# Mutations in an antibody Fv directed at a DUF4326 protein

The target was a DUF4326 domain-containing protein from Alphaproteobacteria.

Target sequence: MGEPIRMQRKRTPGWKMPPNTVSVTRPGKWGNPLRVGMWKDFTAADAVRQYQAWLDRDPAVRSYENCFGKPPSCEEIRAELGGKNLACWCALDQPCHADVLLELANRPSAPEPQHNGERR

Starting Fv, numbered sequentially along each chain: VH: QVQLPESGPRLVKPSETLSLTCSVSGESISIHYYSWTWIRQHPGKGLEWIGNIYYNGDTNYSPSLKTRLTISIDTSKNQFYLRLNSATAADTAVYYCARKTTYFDDDSGLLTKIDVWGQGTTVTVSS VL: DIVMTQSPLSLPVTPGEPASISCRSSQSLQLFEGVNFLDWYLQKPGQSPQLLIYLASKRASGVPDRFSGSGSGTYFTLKISRVEAEDVGVYYCMQSLENPYTFGQGTKVEIK

Co-folded model of the target and the binder:
Amino acid sequence: MGEPIRMQRKRTPGWKMPPNTVSVTRPGKWGNPLRVGMWKDFTAADAVRQYQAWLDRDPAVRSYENCFGKPPSCEEIRAELGGKNLACWCALDQPCHADVLLELANRPSAPEPQHNGERR
Amino acid sequence: QVQLPESGPRLVKPSETLSLTCSVSGESISIHYYSWTWIRQHPGKGLEWIGNIYYNGDTNYSPSLKTRLTISIDTSKNQFYLRLNSATAADTAVYYCARKTTYFDDDSGLLTKIDVWGQGTTVTVSS
Amino acid sequence: DIVMTQSPLSLPVTPGEPASISCRSSQSLQLFEGVNFLDWYLQKPGQSPQLLIYLASKRASGVPDRFSGSGSGTYFTLKISRVEAEDVGVYYCMQSLENPYTFGQGTKVEIK
């Protein structure tokens, strides 16, 4: 089985989602609510960086939850997107939030941090 | 139609725990773009946001209440709860549960609003 | 916390005439261009609050078009083009940009 990849979704008639592929476009659960041009000079790279900050619940963007809703958790990302290709409208040579999701969904596990000594 | 009746004891003694239930009817509490909200209104005064909870148990609490406050959810019963420890007379209020919807769609745009409110339940904290 | 200040706090009105309520925030409620996290509610006597306007200017479902909201940044206005007897009650502005959400003090609208 090959590694999961980012794919470009097409609008042409007859195009079909390949097997083992999830669409990460708006308005679905996996869409990026941050858009190019949302602020002055706000680029695709900016939208991806802000998407990462929203997912991380970075204090600097705490208000994004009130605007865009609860971000998906790492647990949800791994459970629903792990091992799957991710399709978005973005051209493959452009920054896309699908790259963030692809990395988080398939990240090798780090040793579990010990917070209070329980296990489970 | 969606309804959010509140229930629980109407009289609470000082130092005891104020406990309320919001029963969600007409839809599932497990919808990811909803947050389930507690708001209260003191006698003759304005409205105060208490906090909210999502279907997965994530919470946000008002800083002024955070040390005494627990909001919890039971998706199998379609209910969410307010627990406020160490009640004082200042906690006397009408308590509302409410639904906040946050949804984004390229066609409809941003939708973020508290659009469904319960009827409210009065809780009095008195000896 | 973002402080919300309404004016006036009491507004006696004559049916058929216009009414205007202002709301000022201690911080900008604009997150990005054109989007301001300011809502307006009406609490009719003996009832729960009901949403009138969200995102400063969007009318909630079922709300008559005589209600309109405007403003941006730190200053917002709710207007009723022709007040009706059923419009009496207390009007609240609320910000939902930052936790905790905060409300204005309320504006009591009543018939003269």
């Amino acid at each position: 089985m090959g590694e999961p990849i980012r794919m470009q979704r097409k609008r042409t008639p007859g195009w079909k989602m390949p097997p083992n592929t999830v669409s990460v476009t708006r308005p679905g659960k996996w869409g990026n609510p941050l858009r190019v041009g949302m602020w002055k000079d706000f680029t695709a790279a900016d939208a991806v960086r802000q998407y990462q900050a929203w997912l991380d619940r970075d204090p600097a963007v705490r208000s994004y939850e009130n605007c865009f809703g609860k971000p998906p958790s790492c647990e949800e990302i791994r459970a629903e997107l792990g091992g799957k290709n991710l399709a978005c409208w973005c051209a493959l040579d452009q920054p896309c939030h699908a790259d963030v999701l692809l990395e988080l969904a398939n990240r090798p596990s780090a040793p579990e941090p010990q917070h209070n000594g329980e296990r489970r | 139609q969606v309804q959010l009746p509140e229930s629980g004891p109407r009289l609470v003694k000082p130092s005891e725990t104020l406990s309320l239930t919001c029963s969600v009817s007409g839809e599932s509490i497990s919808i990811h773009y909803y947050s389930w909200t507690w708001i209260r209104q003191h006698p003759g005064k304005g409205l105060e946001w208490i906090g909210n909870i999502y279907y997965n148990g994530d919470t946000n609490y008002s800083p002024s209440l955070k040390t005494r406050l627990t909001i919890s959810i039971d998706t199998s019963k379609n209910q969410f709860y307010l627990r406020l420890n160490s009640a004082t007379a200042a906690d006397t209020a009408v308590y509302y549960c409410a639904r906040k919807t946050t949804y984004f769609d390229d066609d409809s745009g941003l939708l973020t609003k508290i659009d469904v409110w319960g009827q409210g339940t009065t809780v009095t904290v008195s000896s | 916390d973002i402080v919300m200040t309404q004016s006036p706090l009491s507004l006696p009105v004559t049916p058929g005439e216009p009414a205007s309520i202002s709301c000022r925030s201690s911080q900008s409620l604009q997150l990005f261009e054109g989007v301001n996290f300011l809502d307006w509610y009406l609490q009719k006597p003996g009832q729960s609050p009901q949403l009138l306007i969200y995102l400063a200017s969007k009318r909630a479902s079922g709300v008559p078009d005589r209600f309109s909201g405007s403003g941006s940044g730190t200053y917002f206005t709710l207007k009723i083009s022709r007040v009706e007897a059923e419009d009496v009650g207390v009007y609240y502005c609320m910000q939902s940009l930052e936790n905790p959400y905060t409300f204005g003090q309320g504006t009591k609208v009543e018939i003269k």

All structures and binding outcomes here came from computation, not experiment.

## VL S96E/E98T/N99D

The VL S96E/E98T/N99D candidate was predicted to bind like the starting Fv, which remained the template. In CDR-L3, VL D99 kept the asparagine's hydrogen bond to target N66 and added a salt bridge to target R62. The other two positions stayed peripheral, while VH Y54 lost its packing against target E65.

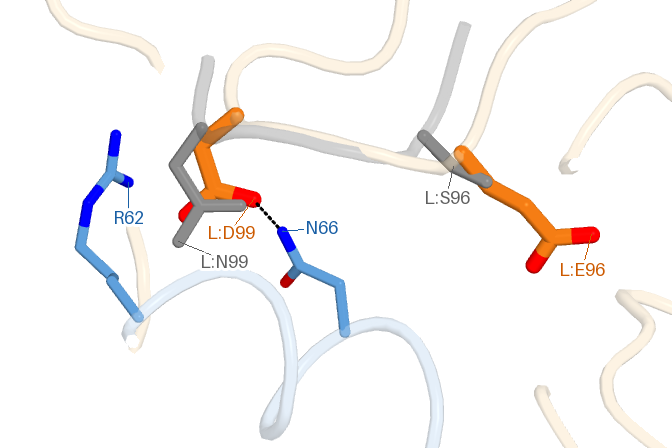
VL N99D and S96E near target R62 and N66, with old side chains gray, new ones orange and target residues blue. Here and below, any dashes link polar atoms that lie close in one sampled model; the text follows the consensus of the predictions, so the two can differ.

## VL F37N/L97S

In silico, VL F37N/L97S looked neutral. The smaller polar residues gave up packing against target C67 and S63, and two VL hydrogen bonds to target N66 disappeared. New CDR-H3 contacts with target F68 and G69 may have compensated.

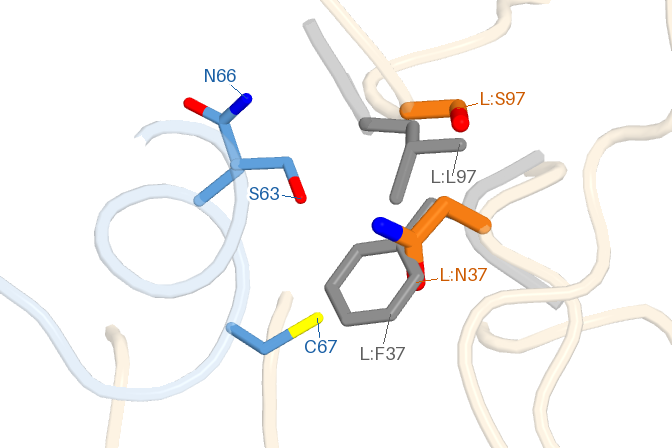
VL L97S and F37N near target S63, N66 and C67.

## VH N56Q/D58N with VL F37L

With VH N56Q/D58N and VL F37L, binding was expected to fall sharply. VL L37 still lay against target C67, and VH Q56 reached target E76. However, neutralizing VH D58 reduced its salt bridge with target R57 to a hydrogen bond, and VH Y54, Y55 and N60 lost their bonds to target E65 and E76. Disruption of this CDR-H2 network was the likely cost.

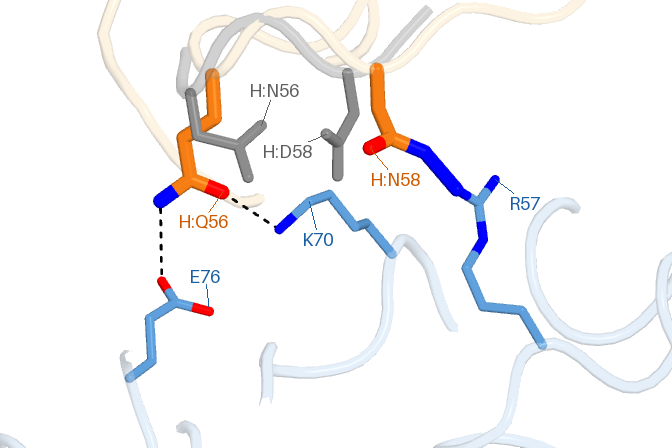
VH D58N and N56Q near target R57, K70 and E76.

## VH N60I/Y103E

The VH N60I/Y103E candidate was a far weaker predicted binder and could not be placed reliably. Isoleucine could not reproduce the hydrogen bond from VH N60 to target E65, while VH Y103 had only grazed target P27. Neither mutation was tested alone.

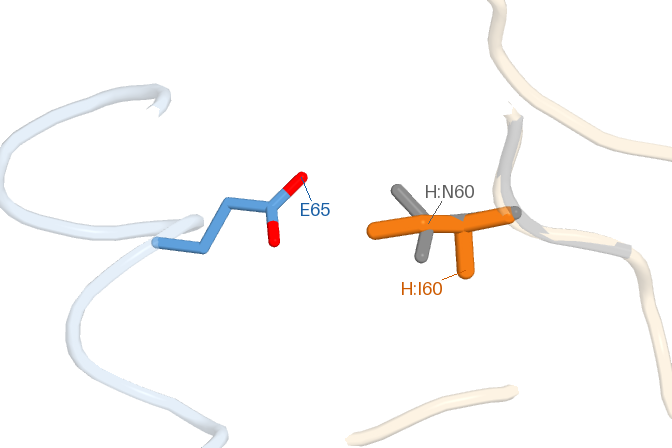
VH N60I, overlaid on the template's pose, near target E65.

## VH T102S/F104Y

Modelled binding improved with VH T102S/F104Y, which became the template. In CDR-H3, VH S102 kept the packing against target C67 and F68, lost that against G69, and hydrogen-bonded to the N66 backbone. VH Y104 stayed against target R35 and traded R26 for M38. VH Y103 also formed a backbone bond with target C67, suggesting a closer fit of the loop to this helix.

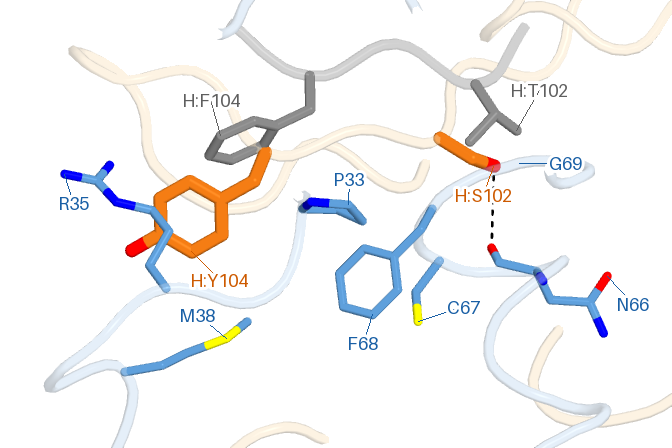
VH T102S and F104Y near target R35, M38 and N66–G69.

## VH H32F/S102T

With VH H32F/S102T, binding was expected to stay level. VH F32 in CDR-H1 covered target G28 and K29 as histidine had. Restoring threonine removed the CDR-H3 bonds from VH 102 and 103 to the target backbone, perhaps offset by a new salt bridge between VH D58 and target K70.

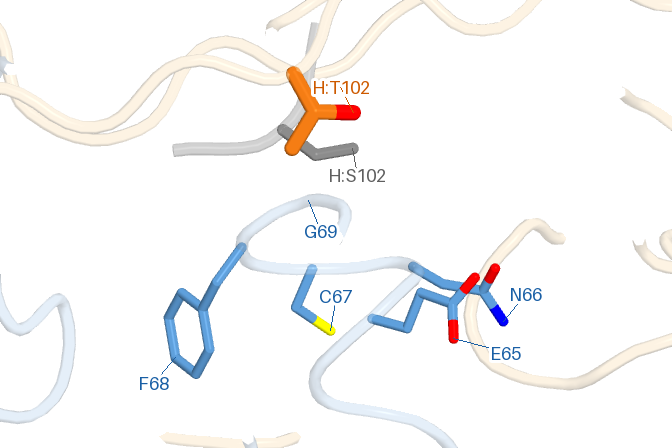
VH S102T near target E65–G69.

## VH Y33R/Y54D/Y103R

The VH Y33R/Y54D/Y103R candidate was a weaker predicted binder. VH Y54 had bonded to target E65 and rested against E65, G69 and K70; the short aspartate only brushed K70, and its charge may have repelled E65. VH R103 lost the backbone bond to target C67, and VH 33 had no stable contact before or after.

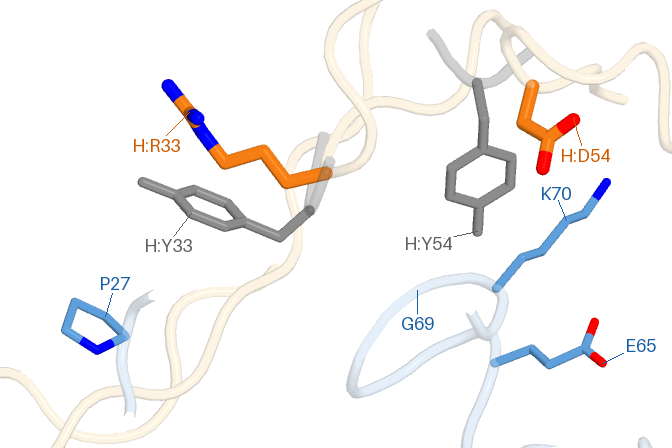
VH Y54D and Y33R with target P27, E65, G69 and K70.

## VH Y54S/S102P

In silico, VH Y54S/S102P looked much weaker and yielded no dependable complex. Serine removed the ring that had spanned target E65, G69 and K70. Proline, lacking both a hydroxyl and a backbone NH, probably could not keep the bond from VH 102 to target N66.

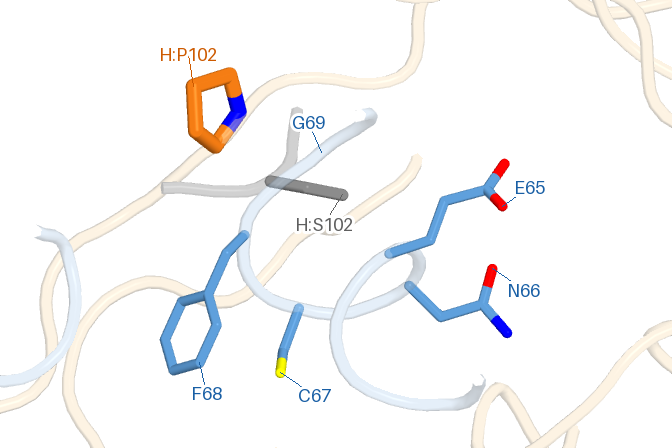
VH S102P, overlaid on the template's pose, near target E65–G69.

## VH S102R/Y103F

With VH S102R/Y103F, binding was expected to drop steeply. VH R102 retained the serine's contacts, and VH F103 exchanged the backbone bond to target C67 for packing against target P27. VH Y54, however, lost its hold on target E65 and K70, possibly displaced by the long arginine.

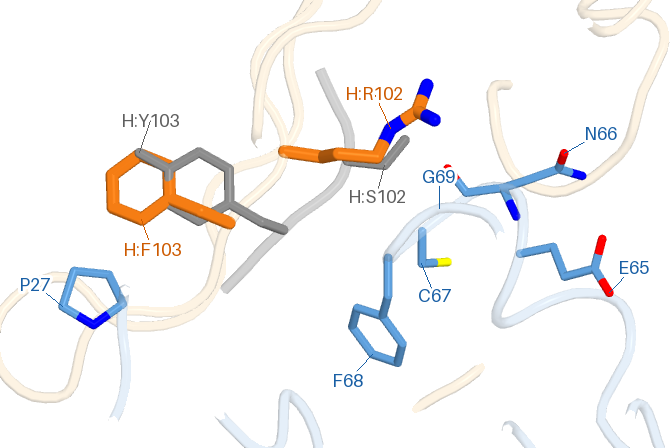
VH S102R and Y103F near target P27 and E65–G69.

## VH Y103F with VL F32I/S96E

The candidate carrying VH Y103F and VL F32I/S96E matched the template in predicted binding. VL I32 in CDR-L1 kept target F68 but traded W39 and C67 for M38, and VL E96 remained marginal. VH F103 again moved to target P27, so its tolerance here implicated arginine in the previous decline.

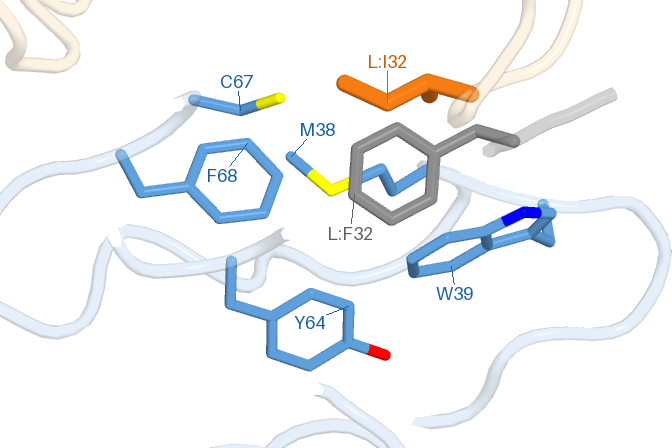
VL F32I near target M38, W39, Y64, C67 and F68.

## VH D58E/S102H

Computed binding rose with VH D58E/S102H, which became the template. The longer VH E58 formed salt bridges with both target R57 and K70, where aspartate had bridged only R57. VH H102 bonded to the backbone of target E65 instead of N66 and lay against N66, F68 and G69. VL E98 also paired with target R62. Either mutation could have supplied the gain.

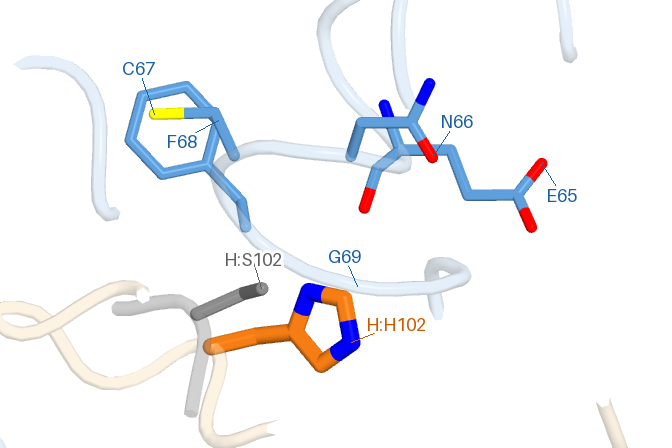
VH S102H near target E65–G69.

## VH H32F/H102S with VL F32Y

With VH H32F/H102S and VL F32Y, binding was expected to increase, and this candidate became the template. VL Y32 stayed against target M38 and W39, left Y64 and F68, and gained a hydrogen bond to R35, plausibly through its added hydroxyl. VH S102 returned to the target N66 backbone, and VH F32 kept the contacts with target G28 and K29. The tyrosine's bond was a possible explanation, but was not isolated.

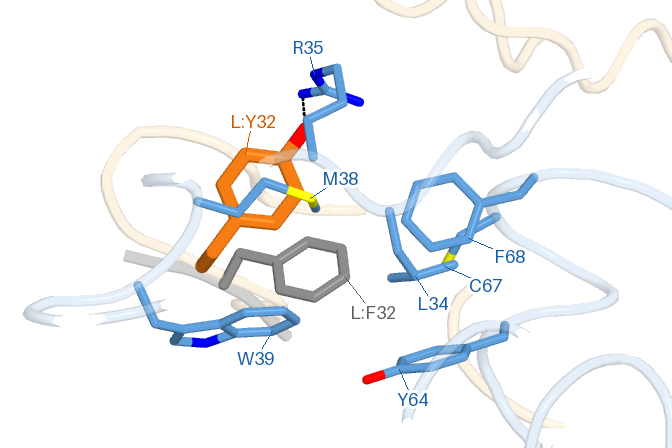
VL F32Y near target R35, M38, W39, Y64 and F68.

## VH F32N/Y55K with VL F37H

The candidate carrying VH F32N/Y55K and VL F37H was a far weaker predicted binder, with no credible placement. The replaced rings had touched target G28, K29, C67 and K70, and VH Y55 had hydrogen-bonded to target K29 and E76. A lysine near target K29 and K70 may also have been repelled.

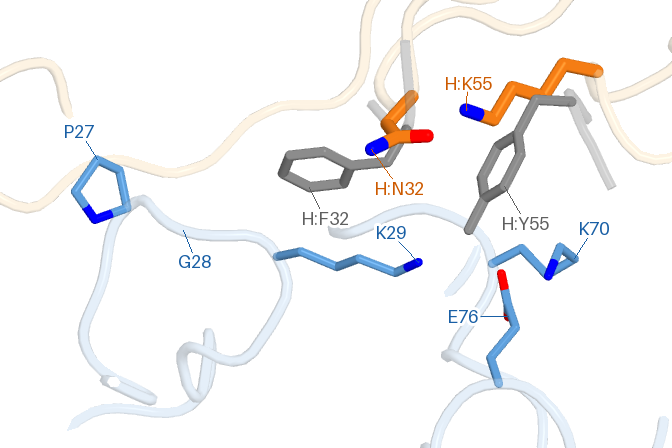
VH F32N and Y55K with target P27–K29, K70 and E76.

## VH E58D with VL E33I/F37V

In silico, VH E58D with VL E33I/F37V made little difference. VH D58 left target K70 but kept the R57 salt bridge and added one to R119. VL V37 still touched target C67. Unlike the glutamate, VL I33 engaged target M38 and W39, yet these extra contacts brought no net predicted benefit.

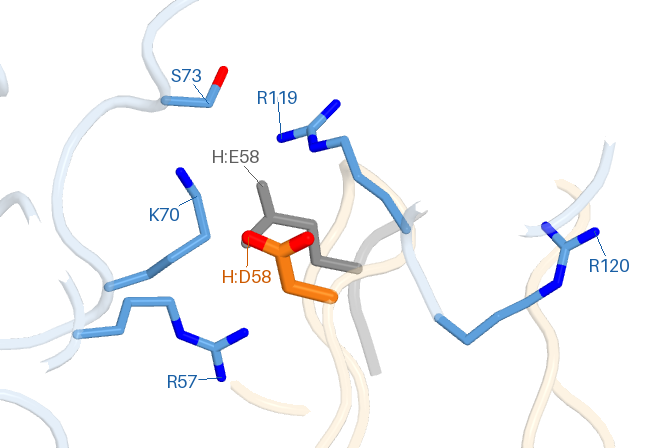
VH E58D near target R57, K70 and R119.

## VH E58Y/S102W

With VH E58Y/S102W, binding was expected to decrease greatly. VH Y58 still contacted target R57 and K70 but could not form a salt bridge. VH W102 lay against target F68 and G69 without bonding to the N66 backbone. Added aromatic surface apparently did not replace these polar interactions.

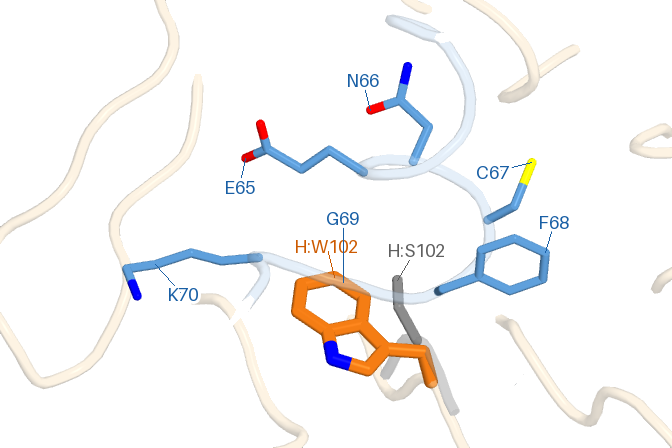
VH S102W near target E65–K70.

## VH Y103F with VL Y101F

The candidate carrying VH Y103F and VL Y101F was no different from the template in predicted binding. The rings stayed against target P27 and N66, respectively. Only the hydrogen bond from VL Y101 to target N66 was lost, suggesting that neither hydroxyl was essential.

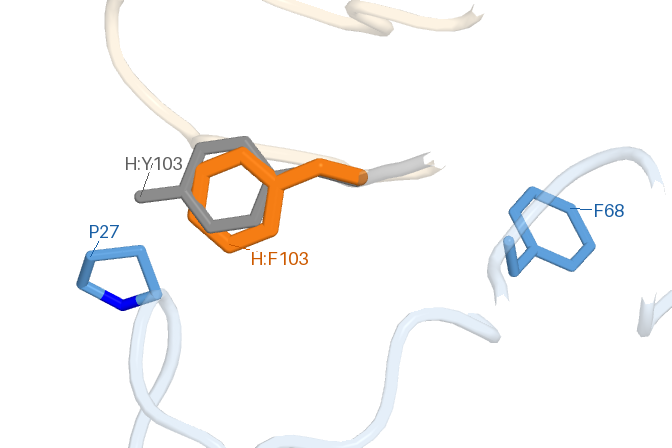
VH Y103F near target P27 and F68.

## VH N60R/Y103S/Y104E

Modelled binding fell sharply with VH N60R/Y103S/Y104E, and no trustworthy complex emerged. The mutations removed the asparagine bonded to target E65 and the rings lying against target P27, R26 and R35. Although the new charges nominally complemented target E65, R26 and R35, shape may have mattered more.

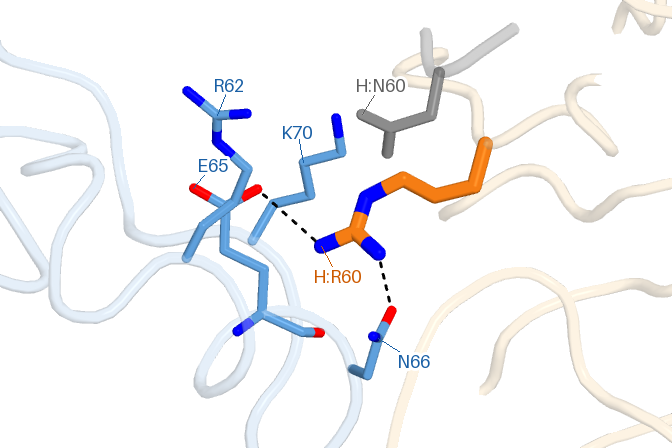
VH N60R near target R62, E65, N66 and K70.

## The final design and the target's preferences

The best design carried VH H32F/D58E/T102S/F104Y and VL F32Y. It ranked far above the starting Fv in predicted binding, with a confidently modelled interface.

Final Fv: VH: QVQLPESGPRLVKPSETLSLTCSVSGESISIFYYSWTWIRQHPGKGLEWIGNIYYNGETNYSPSLKTRLTISIDTSKNQFYLRLNSATAADTAVYYCARKTSYYDDDSGLLTKIDVWGQGTTVTVSS VL: DIVMTQSPLSLPVTPGEPASISCRSSQSLQLYEGVNFLDWYLQKPGQSPQLLIYLASKRASGVPDRFSGSGSGTYFTLKISRVEAEDVGVYYCMQSLENPYTFGQGTKVEIK

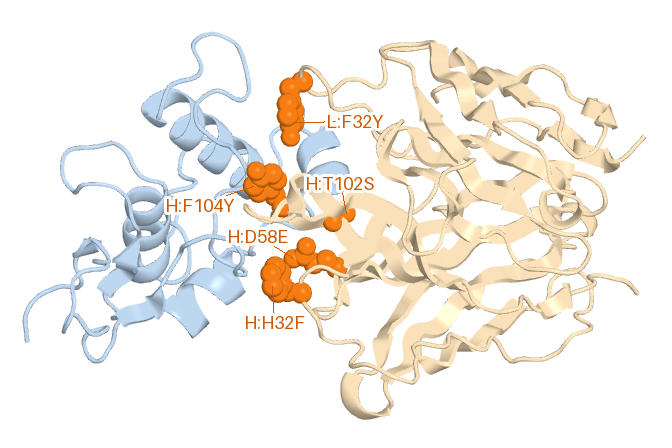
The final complex, with the target pale blue, the binder pale orange and side chains differing from the start as orange spheres.

Because mutations came in groups, the preferences of individual positions were inferred. The predictions favored hydrogen bonding around the target's S63–F68 helix, with VH Y54 and N60 engaging target E65 and CDR-H3 and CDR-L3 surrounding target N66. They also favored an acid at VH 58, facing target R57 and K70, and tyrosine at VH 55, between target K29 and E76. Serine, threonine or histidine suited VH 102.

On the flanking target loops, the predictions favored rings at VH 32, 103 and 104 and a tyrosine at VL 32 reaching target R35. VL 37 and CDR-L3 tolerated several replacements. The changes to avoid were those accompanying predicted losses: neutralizing VH 58, replacing VH Y54, Y55 or N60, stripping the rings from VH 103 and 104, and placing proline, arginine or tryptophan at VH 102.